Mutations in an antibody Fv directed at a bacterial quinol monooxygenase

The binder covers a mostly helical surface of a bacterial quinol monooxygenase, together with an adjoining loop and strand. This surface mixes hydrophobic side chains with polar ones, many of them acidic.

Target sequence: MAEGHLHTLVTLRAQPDRVEELRETLLGLFEATRAEPGSVSYHLWQNREDPTEFTFVEAWRDEDALAAHFETDHIQEALTRMPDLLAADMELRQYDFLA

Starting Fv: VH: EVKLEESGGGLVQPGGSMKLSCAASGFRTQLLTMDWVRQSPEKGLEWVAEIKIFLISGAIHYAESVKGRFTVSRDDSKSSVYLQMNSLRAEDTGIYYCSGWFNKYWGQGTLVTVSA VL: QVVLTQSPGIMSASPGEKVTITCSASSSVSIMYWFQQKPGTSPKLWIYSTSNLLSGVPARFRGSGSGTSYSLTISRMEAEDAATYYCQQRSKHPYTFGGGTKLEIK

Backbone model:
Amino acid sequence: MAEGHLHTLVTLRAQPDRVEELRETLLGLFEATRAEPGSVSYHLWQNREDPTEFTFVEAWRDEDALAAHFETDHIQEALTRMPDLLAADMELRQYDFLA
Amino acid sequence: EVKLEESGGGLVQPGGSMKLSCAASGFRTQLLTMDWVRQSPEKGLEWVAEIKIFLISGAIHYAESVKGRFTVSRDDSKSSVYLQMNSLRAEDTGIYYCSGWFNKYWGQGTLVTVSA
Amino acid sequence: QVVLTQSPGIMSASPGEKVTITCSASSSVSIMYWFQQKPGTSPKLWIYSTSNLLSGVPARFRGSGSGTSYSLTISRMEAEDAATYYCQQRSKHPYTFGGGTKLEIK
Repeated sequence: MAEGHLHTLVTLRAQPDRVEELRETLLGLFEATRAEPGSVSYHLWQNREDPTEFTFVEAWRDEDALAAHFETDHIQEALTRMPDLLAADMELRQYDFLA
Repeated sequence: EVKLEESGGGLVQPGGSMKLSCAASGFRTQLLTMDWVRQSPEKGLEWVAEIKIFLISGAIHYAESVKGRFTVSRDDSKSSVYLQMNSLRAEDTGIYYCSGWFNKYWGQGTLVTVSA
Repeated sequence: QVVLTQSPGIMSASPGEKVTITCSASSSVSIMYWFQQKPGTSPKLWIYSTSNLLSGVPARFRGSGSGTSYSLTISRMEAEDAATYYCQQRSKHPYTFGGGTKLEIK
């Protein structure tokens, strides 16, 4: 399962007065994202010490699956709103599974 | 405030080359997607190219009419995206906009005129 | 490629009239985007994801549709609404725009 899959962390930081709106927007992505054929796992964490920070912990079948994810309507809709909600650039990091 | 500013347009002969620049401020080009869109009286708005900024897969797409002649690139240290245009044709004439975040943000445009 | 055909190409409306602009796609798309452009300015995103108004867009605007048939509606025309409106699909590469609808005030 983990071997051969693309693992990613996506970190987002809300503007201080937009934390609730960002959280709602991000949680709204789960049903559609988990229905994508290329989605292996999809989880969202919020930093306990900095509630403005959210991190998606994701696994995709391959790079094409991640690319397809960013072409979906639900992601395009969310990303259209993101500049109004975020305090900093989104960060996406890709990882090899080791253990 | 997000600002995009195009530069590098002007007059060029058919078969010539030109490089357009798009500088971003308040919005870093490594964040999301950037598009080049052109506009002419004959064709209206025409999407030209896209570069996915934070996807490491290097997702770059071109309109069929410009494939092989135009190349998009970026320089994250300057928060800039570029459009290298080669083998220019009269039908490439128009106002070239850079646009970001799925066309939410637009520059003012830079005019490219391809004429003998 | 998905061809978007807008109708009408040009129209006039009196203040207070209901305006409907249509966008027909050559094959099914999931959502539609709409842009407003006034002479001498860049296009402005107006409606995203078919029906969502961008912040600052007046509430008299509505977007609707699905599949191959989409529309932009102004419930009561105002002079400031005179502009050219474009639809766009981003469902399939190459992304495509409609040919535009020039809306004039009578």

However plausible, the structures and binding effects described here are computed predictions, not measurements. Numbering is sequential along each chain rather than by an antibody scheme. Binder residues are marked heavy or light, and all others belong to the target. Each round is compared with the reference, the best design up to that point.

Round 1 puts tryptophan in place of light Tyr48, a framework residue resting on the target's Thr80 and Arg81. What this produces is much weaker predicted binding. The variant cannot be placed reliably on the target, so contacts offer no explanation.

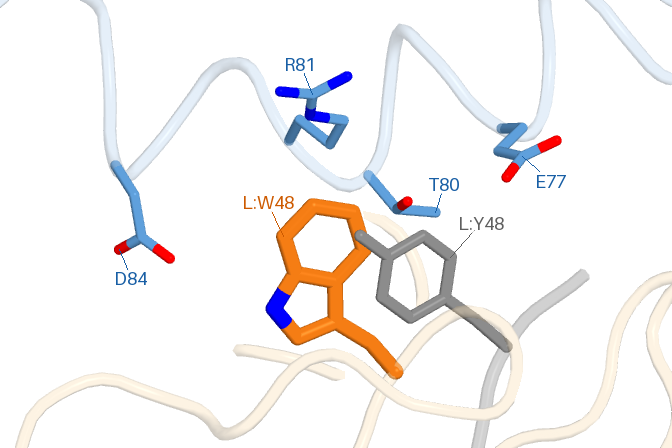
Tryptophan in place of light Tyr48, near Glu77, Thr80, Arg81 and Asp84, with the old side chain gray, the new one orange and target residues blue. Each close-up shows one of several predicted models, with close polar atoms joined by dashes; the text follows the consensus of the predictions, so the two can differ.

Round 2 tries histidine in place of heavy Phe102, which lies in CDR-H3 against Gln76 and Leu79. The predicted outcome is a large loss of affinity. No dependable pose emerges, but a more polar ring may be a poor partner for Leu79.

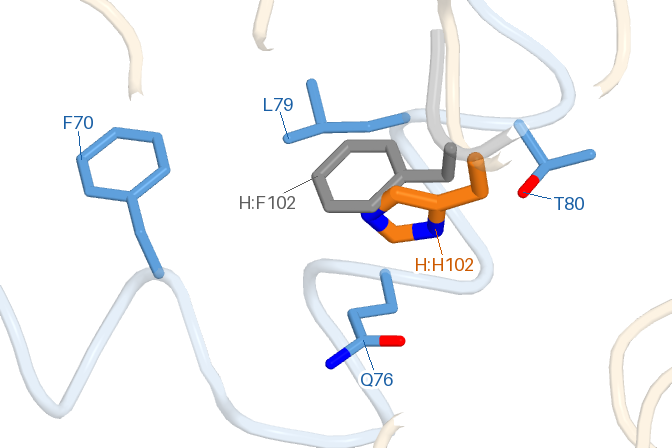
Histidine in place of heavy Phe102, laid onto the earlier design's pose, near Phe70, Gln76 and Leu79.

Round 3 puts methionine in place of heavy Tyr105, a CDR-H3 residue touching Pro83. Against the reference, the computed result is a loss. The variant's pose is uncertain, though aromatic rings often stack well on proline and a flexible chain may not substitute.

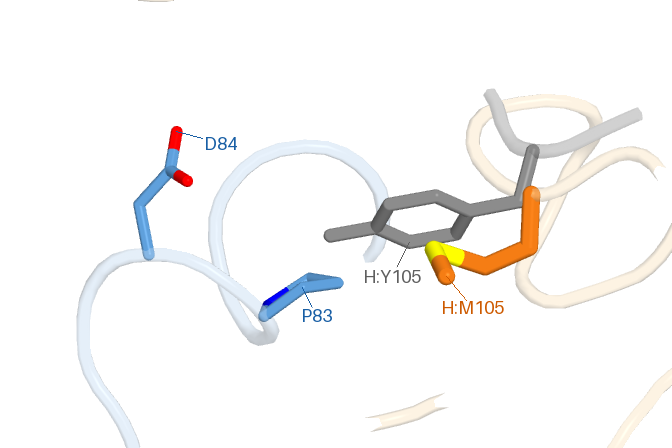
Methionine in place of heavy Tyr105, near Pro83 and Asp84.

Round 4 introduces asparagine in place of heavy Thr29, a CDR-H1 residue without consistent target contact. The mutation improves the modelled grip and is carried forward. The asparagine only grazes Asp89 and Met90. Elsewhere, heavy Lys52 reaches Ala67, and heavy Phe54 meets Leu66 and hydrogen-bonds through its backbone to Gln94, while heavy Trp101 leaves Met82. The benefit may therefore come from a shift in how the loops sit.

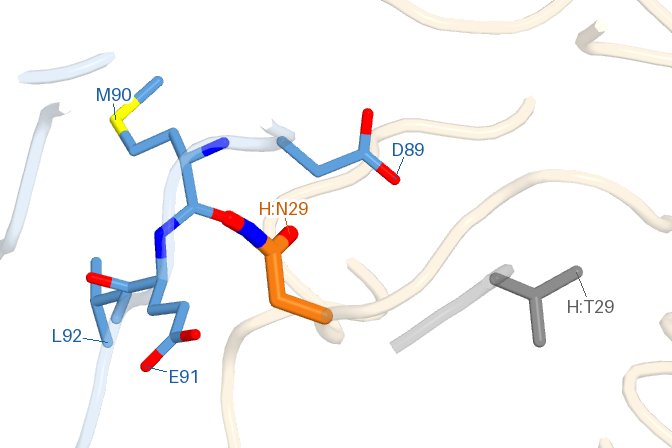
Asparagine in place of heavy Thr29, with the old binder laid onto the new pose, near Asp89 and Met90.

Round 5 tests isoleucine in place of heavy Lys52, which in CDR-H2 touches Ala67 and forms a salt bridge with Glu71. With this mutation, the Fv is expected to bind worse. Isoleucine only brushes Ala67 and cannot pair with Glu71. Losing the positive charge may also expose repulsion between Glu71 and nearby heavy Glu50.

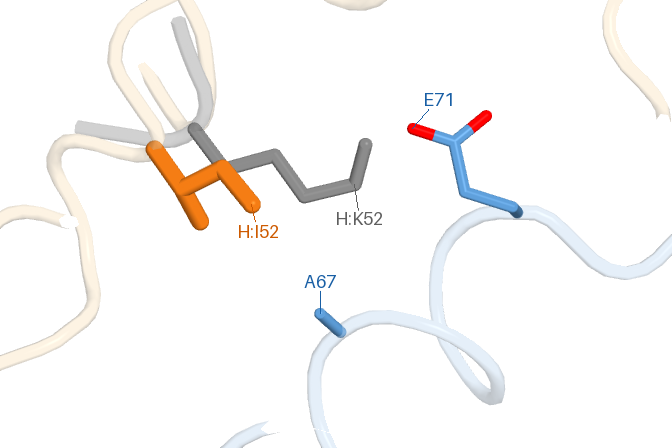
Isoleucine in place of heavy Lys52, near Ala67 and Glu71.

Round 6 puts leucine in place of light Tyr48, which now spans Glu77, Thr80 and Arg81. In predicted binding, the variant is inferior to the reference. Leucine retains only Thr80, and heavy Lys104 loses its hydrogen bond to the Thr80 backbone. The shorter side chain probably covers too little of the helix.

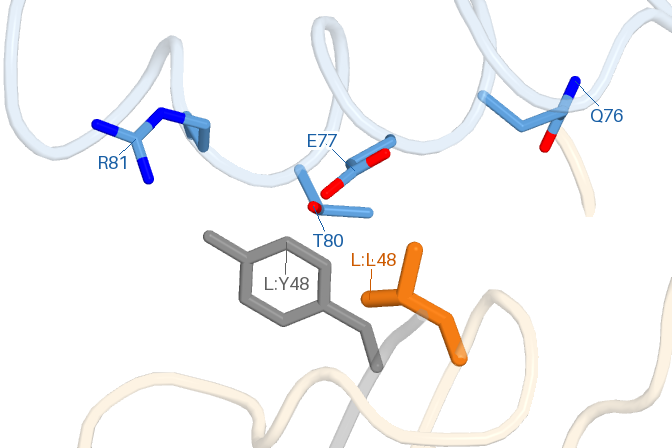
Leucine in place of light Tyr48, near Glu77, Thr80 and Arg81.

Round 7 tries glutamine in place of light Ile31, a CDR-L1 residue lying against Asp73. This produces tighter predicted binding, and the variant becomes the reference. Glutamine touches the same residue, so the contacts do not explain the gain, although a neutral amide may suit a carboxylate neighbour better than a hydrocarbon does.

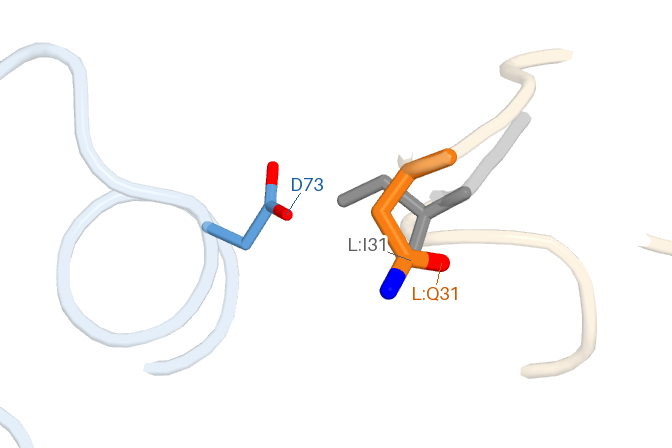
Glutamine in place of light Ile31, beside Asp73.

Round 8 puts lysine in place of that light Gln31, which rests on Asp73. The prediction is a large loss of affinity. Lysine forms a salt bridge with Asp73 and a hydrogen bond to the Glu71 backbone. However, hydrogen bonds from light Ser30 to Asp73 and from heavy Trp101 to the Leu79 backbone disappear, as does the contact of light Tyr48 with Arg81. The new charge pair seems to cost more than it supplies.

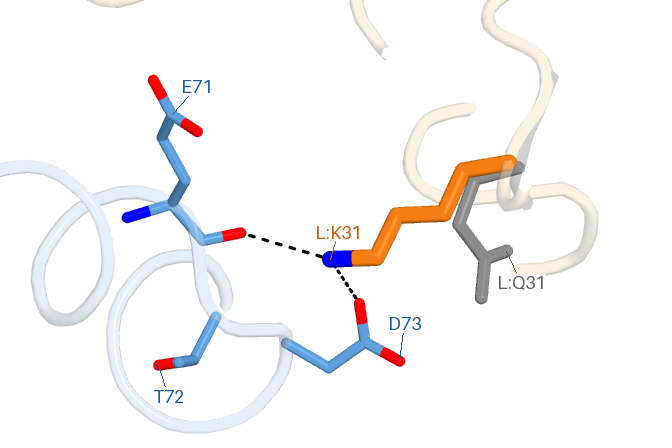
Lysine in place of light Gln31, with the old binder laid onto the new pose, near Glu71 and Asp73.

Round 9 introduces tyrosine in place of heavy Leu55, which sits in CDR-H2 against Glu63, Leu66 and Ala67. Relative to the reference, the computed outcome is a loss. Tyrosine finds no lasting contact. Heavy Phe54 gains Leu92, but both it and heavy Ile56 lose their links to Gln94, and heavy Ser57 loses its backbone hydrogen bond to Glu63. The bulkier ring probably displaces the loop.

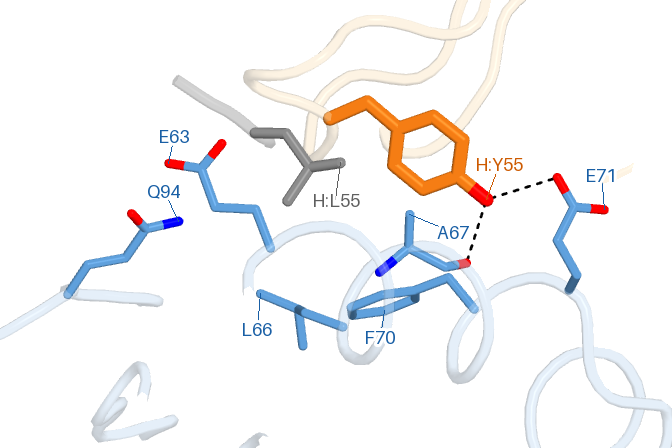
Tyrosine in place of heavy Leu55, near Glu63, Leu66, Ala67 and Gln94.

Round 10 tests lysine in place of heavy Phe102, now in contact with Phe70, Gln76 and Leu79. The mutation greatly loosens the modelled grip. Lysine keeps only Gln76, while heavy Phe27 picks up Ala87. As with histidine, a polar side chain appears unsuited to the hydrophobic patch of Phe70 and Leu79.

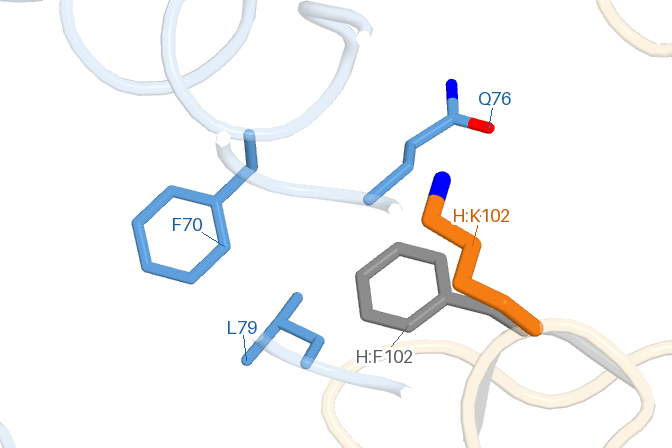
Lysine in place of heavy Phe102, near Phe70, Gln76 and Leu79.

Round 11 combines two CDR-L3 mutations: serine in place of light Lys92, which has no stable target contact, and arginine in place of light Tyr95, which grazes Glu71. With both, the Fv is expected to bind better, and both are kept. Serine makes no regular contact either, arginine forms a salt bridge with Glu71, and light Arg90 loses a hydrogen bond to Gln76. The salt bridge is a plausible contributor, but neither mutation is tested alone.

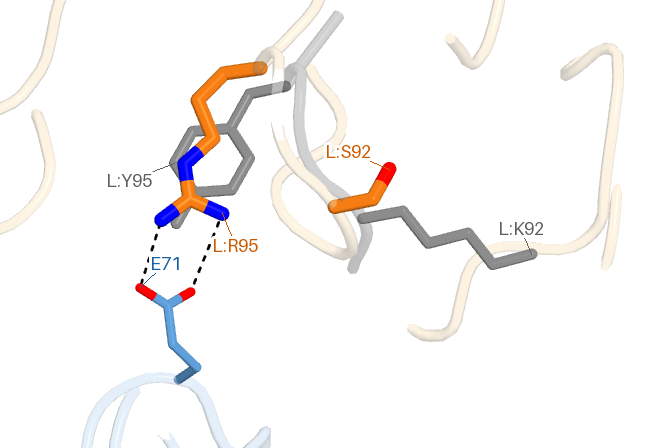
Arginine in place of light Tyr95 and serine in place of light Lys92, shown with Glu71.

Round 12 puts glycine in place of heavy Arg28, a CDR-H1 residue that touches Pro83 and Asp89 and hydrogen-bonds to the Pro83 backbone. In predicted binding the variant is on par with the reference, which is retained. The glycine backbone hydrogen-bonds to Asp89 and heavy Phe27 reaches Ala87, perhaps offsetting the missing side chain.

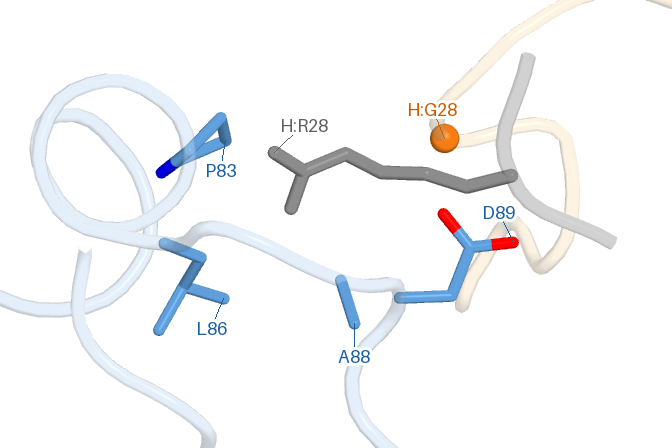
Glycine in place of heavy Arg28, near Pro83 and Asp89.

Round 13 tries glutamine in place of light Tyr48, which lies across Glu77, Thr80 and Arg81. What follows is much weaker predicted binding. Glutamine holds only Thr80. Heavy Trp101 loses its hydrogen bond to Leu79 and light Ser49 leaves Glu77, although heavy Phe54 gains Ala67 and light Gln31 hydrogen-bonds to Asp73. An amide apparently cannot replace the ring's broad face.

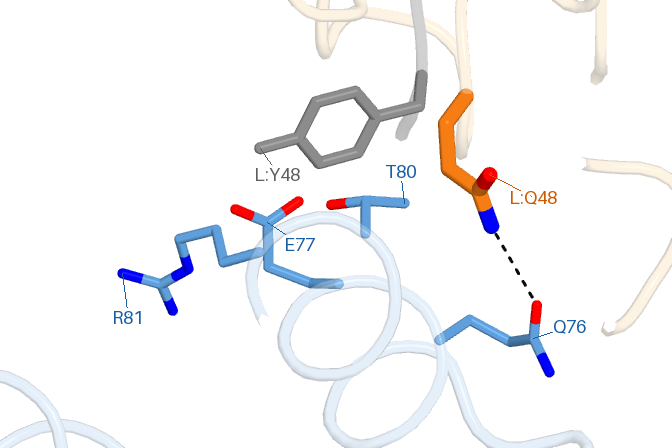
Glutamine in place of light Tyr48, near Glu77, Thr80 and Arg81.

Round 14 pairs proline in place of light Tyr48, the partner of Glu77, Thr80 and Arg81, with methionine in place of light Leu54, a CDR-L2 residue skimming Thr80. Against the reference, the computed outcome is a large loss. Proline contacts only Thr80, methionine just brushes it, and heavy Lys104 loses its hydrogen bond there. Removing the ring is a likely cause, though the two effects are not separated.

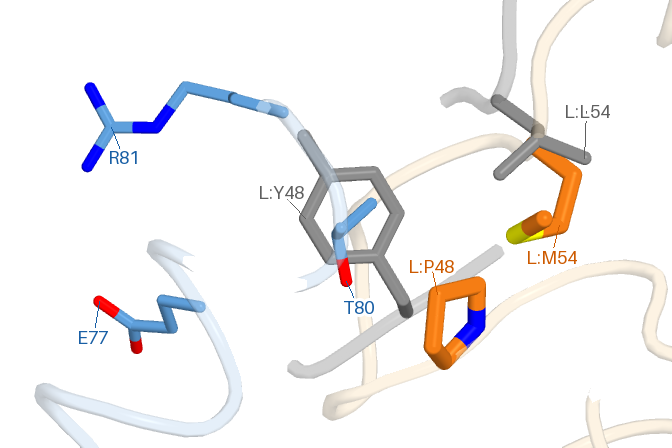
Proline in place of light Tyr48 and methionine in place of light Leu54, near Glu77, Thr80 and Arg81.

Round 15 introduces threonine in place of heavy Lys104, which in CDR-H3 touches Pro83 and hydrogen-bonds to the Thr80 backbone. The mutation leaves the modelled grip about the same and is not adopted. Threonine scarcely reaches Thr80, heavy Leu32 leaves Phe70, and heavy Phe54 leaves Leu66, suggesting that the lost contacts contribute little.

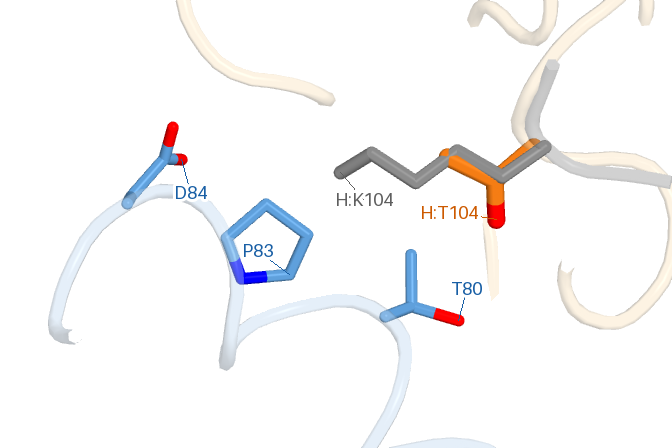
Threonine in place of heavy Lys104, near Thr80, Pro83 and Asp84.

Round 16 combines tyrosine in place of heavy Phe54, which touches Leu66 and Phe70 and bonds through its backbone to Gln94, with leucine in place of heavy Phe102, which touches Phe70, Gln76 and Leu79. The Fv is expected to bind about equally well, and the reference stands. Tyrosine trades Leu66 for Ala67, and leucine keeps Gln76 and Leu79. Heavy Lys104 gains a salt bridge to Asp84 and light Tyr33 a hydrogen bond to Gln76, while light Tyr48 leaves Arg81. Hydrophobicity may matter more than aromaticity at heavy position 102, unless the mutations compensate for each other.

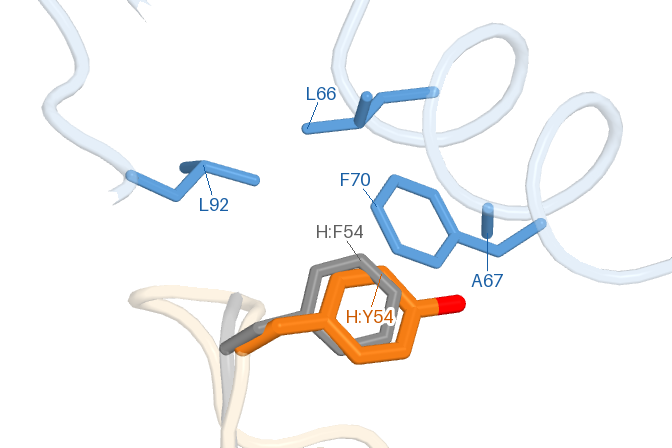
Tyrosine in place of heavy Phe54, near Leu66, Ala67 and Phe70.

Round 17 puts leucine in place of heavy Tyr105, now only grazing Pro83, and isoleucine in place of light Tyr48, still on Glu77, Thr80 and Arg81. The pair is predicted to make an inferior binder. Leucine has no persistent contact, and isoleucine meets only Gln76. Heavy Lys52 loses its salt bridge to Glu71 and heavy Trp101 leaves Pro83. New contacts from heavy Phe27, Phe54 and Phe102 apparently fail to compensate, and either mutation could be responsible.

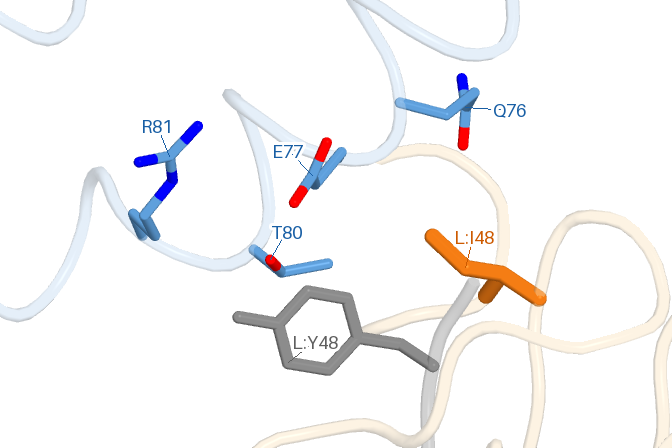
Isoleucine in place of light Tyr48, near Gln76, Glu77, Thr80 and Arg81.

Round 18 tests tyrosine in place of light Ser49, a CDR-L2 residue against Glu77. This produces much weaker predicted binding. Tyrosine touches both Asp73 and Glu77, so the contacts do not account for the loss, though a large ring may hinder solvation of these carboxylates.

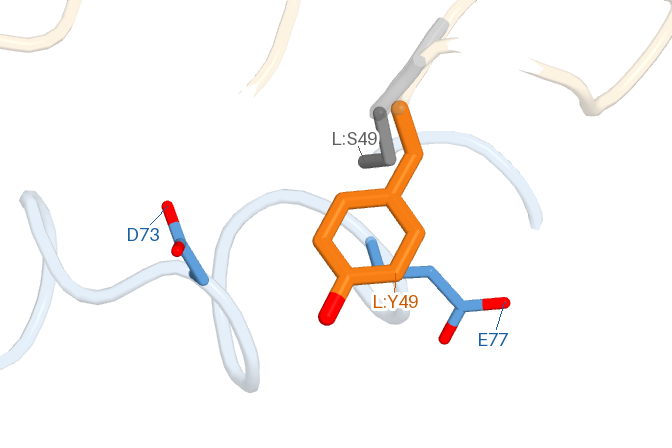
Tyrosine in place of light Ser49, near Asp73 and Glu77.

The best design is the one from round 11, carrying heavy Asn29 and light Gln31, Ser92 and Arg95. It is predicted to bind far better than the starting Fv.

Final sequence: VH: EVKLEESGGGLVQPGGSMKLSCAASGFRNQLLTMDWVRQSPEKGLEWVAEIKIFLISGAIHYAESVKGRFTVSRDDSKSSVYLQMNSLRAEDTGIYYCSGWFNKYWGQGTLVTVSA VL: QVVLTQSPGIMSASPGEKVTITCSASSSVSQMYWFQQKPGTSPKLWIYSTSNLLSGVPARFRGSGSGTSYSLTISRMEAEDAATYYCQQRSSHPRTFGGGTKLEIK

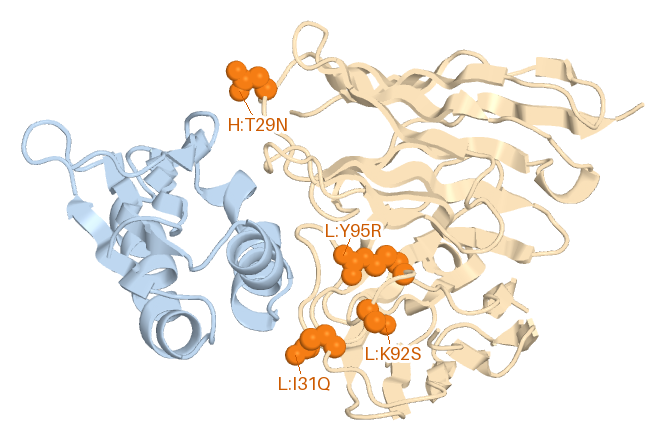
The final complex, with the target pale blue, the binder pale orange and side chains that differ from the start as orange spheres.

Against this target, the predictions favor hydrophobic and aromatic packing on the helices, combined with specific polar partners for the acidic residues. Heavy position 102 wants a nonpolar side chain against Phe70 and Leu79, and heavy position 55 prefers leucine to tyrosine. Light Tyr48, although a framework residue, spans Glu77, Thr80 and Arg81, and every variant lacking it fares worse. Heavy Tyr105 is also best retained. Glu71 appears to want positive partners, supplied by heavy Lys52 and by light Arg95, the latter tested only alongside light Ser92. Beside Asp73, neutral glutamine is preferred at light position 31, and asparagine helps at heavy position 29, probably indirectly. Heavy Arg28 and Lys104 tolerate the replacements tried.

The predictions disfavor polar or charged side chains at heavy position 102, a bulky ring at light position 49, and lysine at light position 31, where a new salt bridge comes with the loss of existing hydrogen bonds.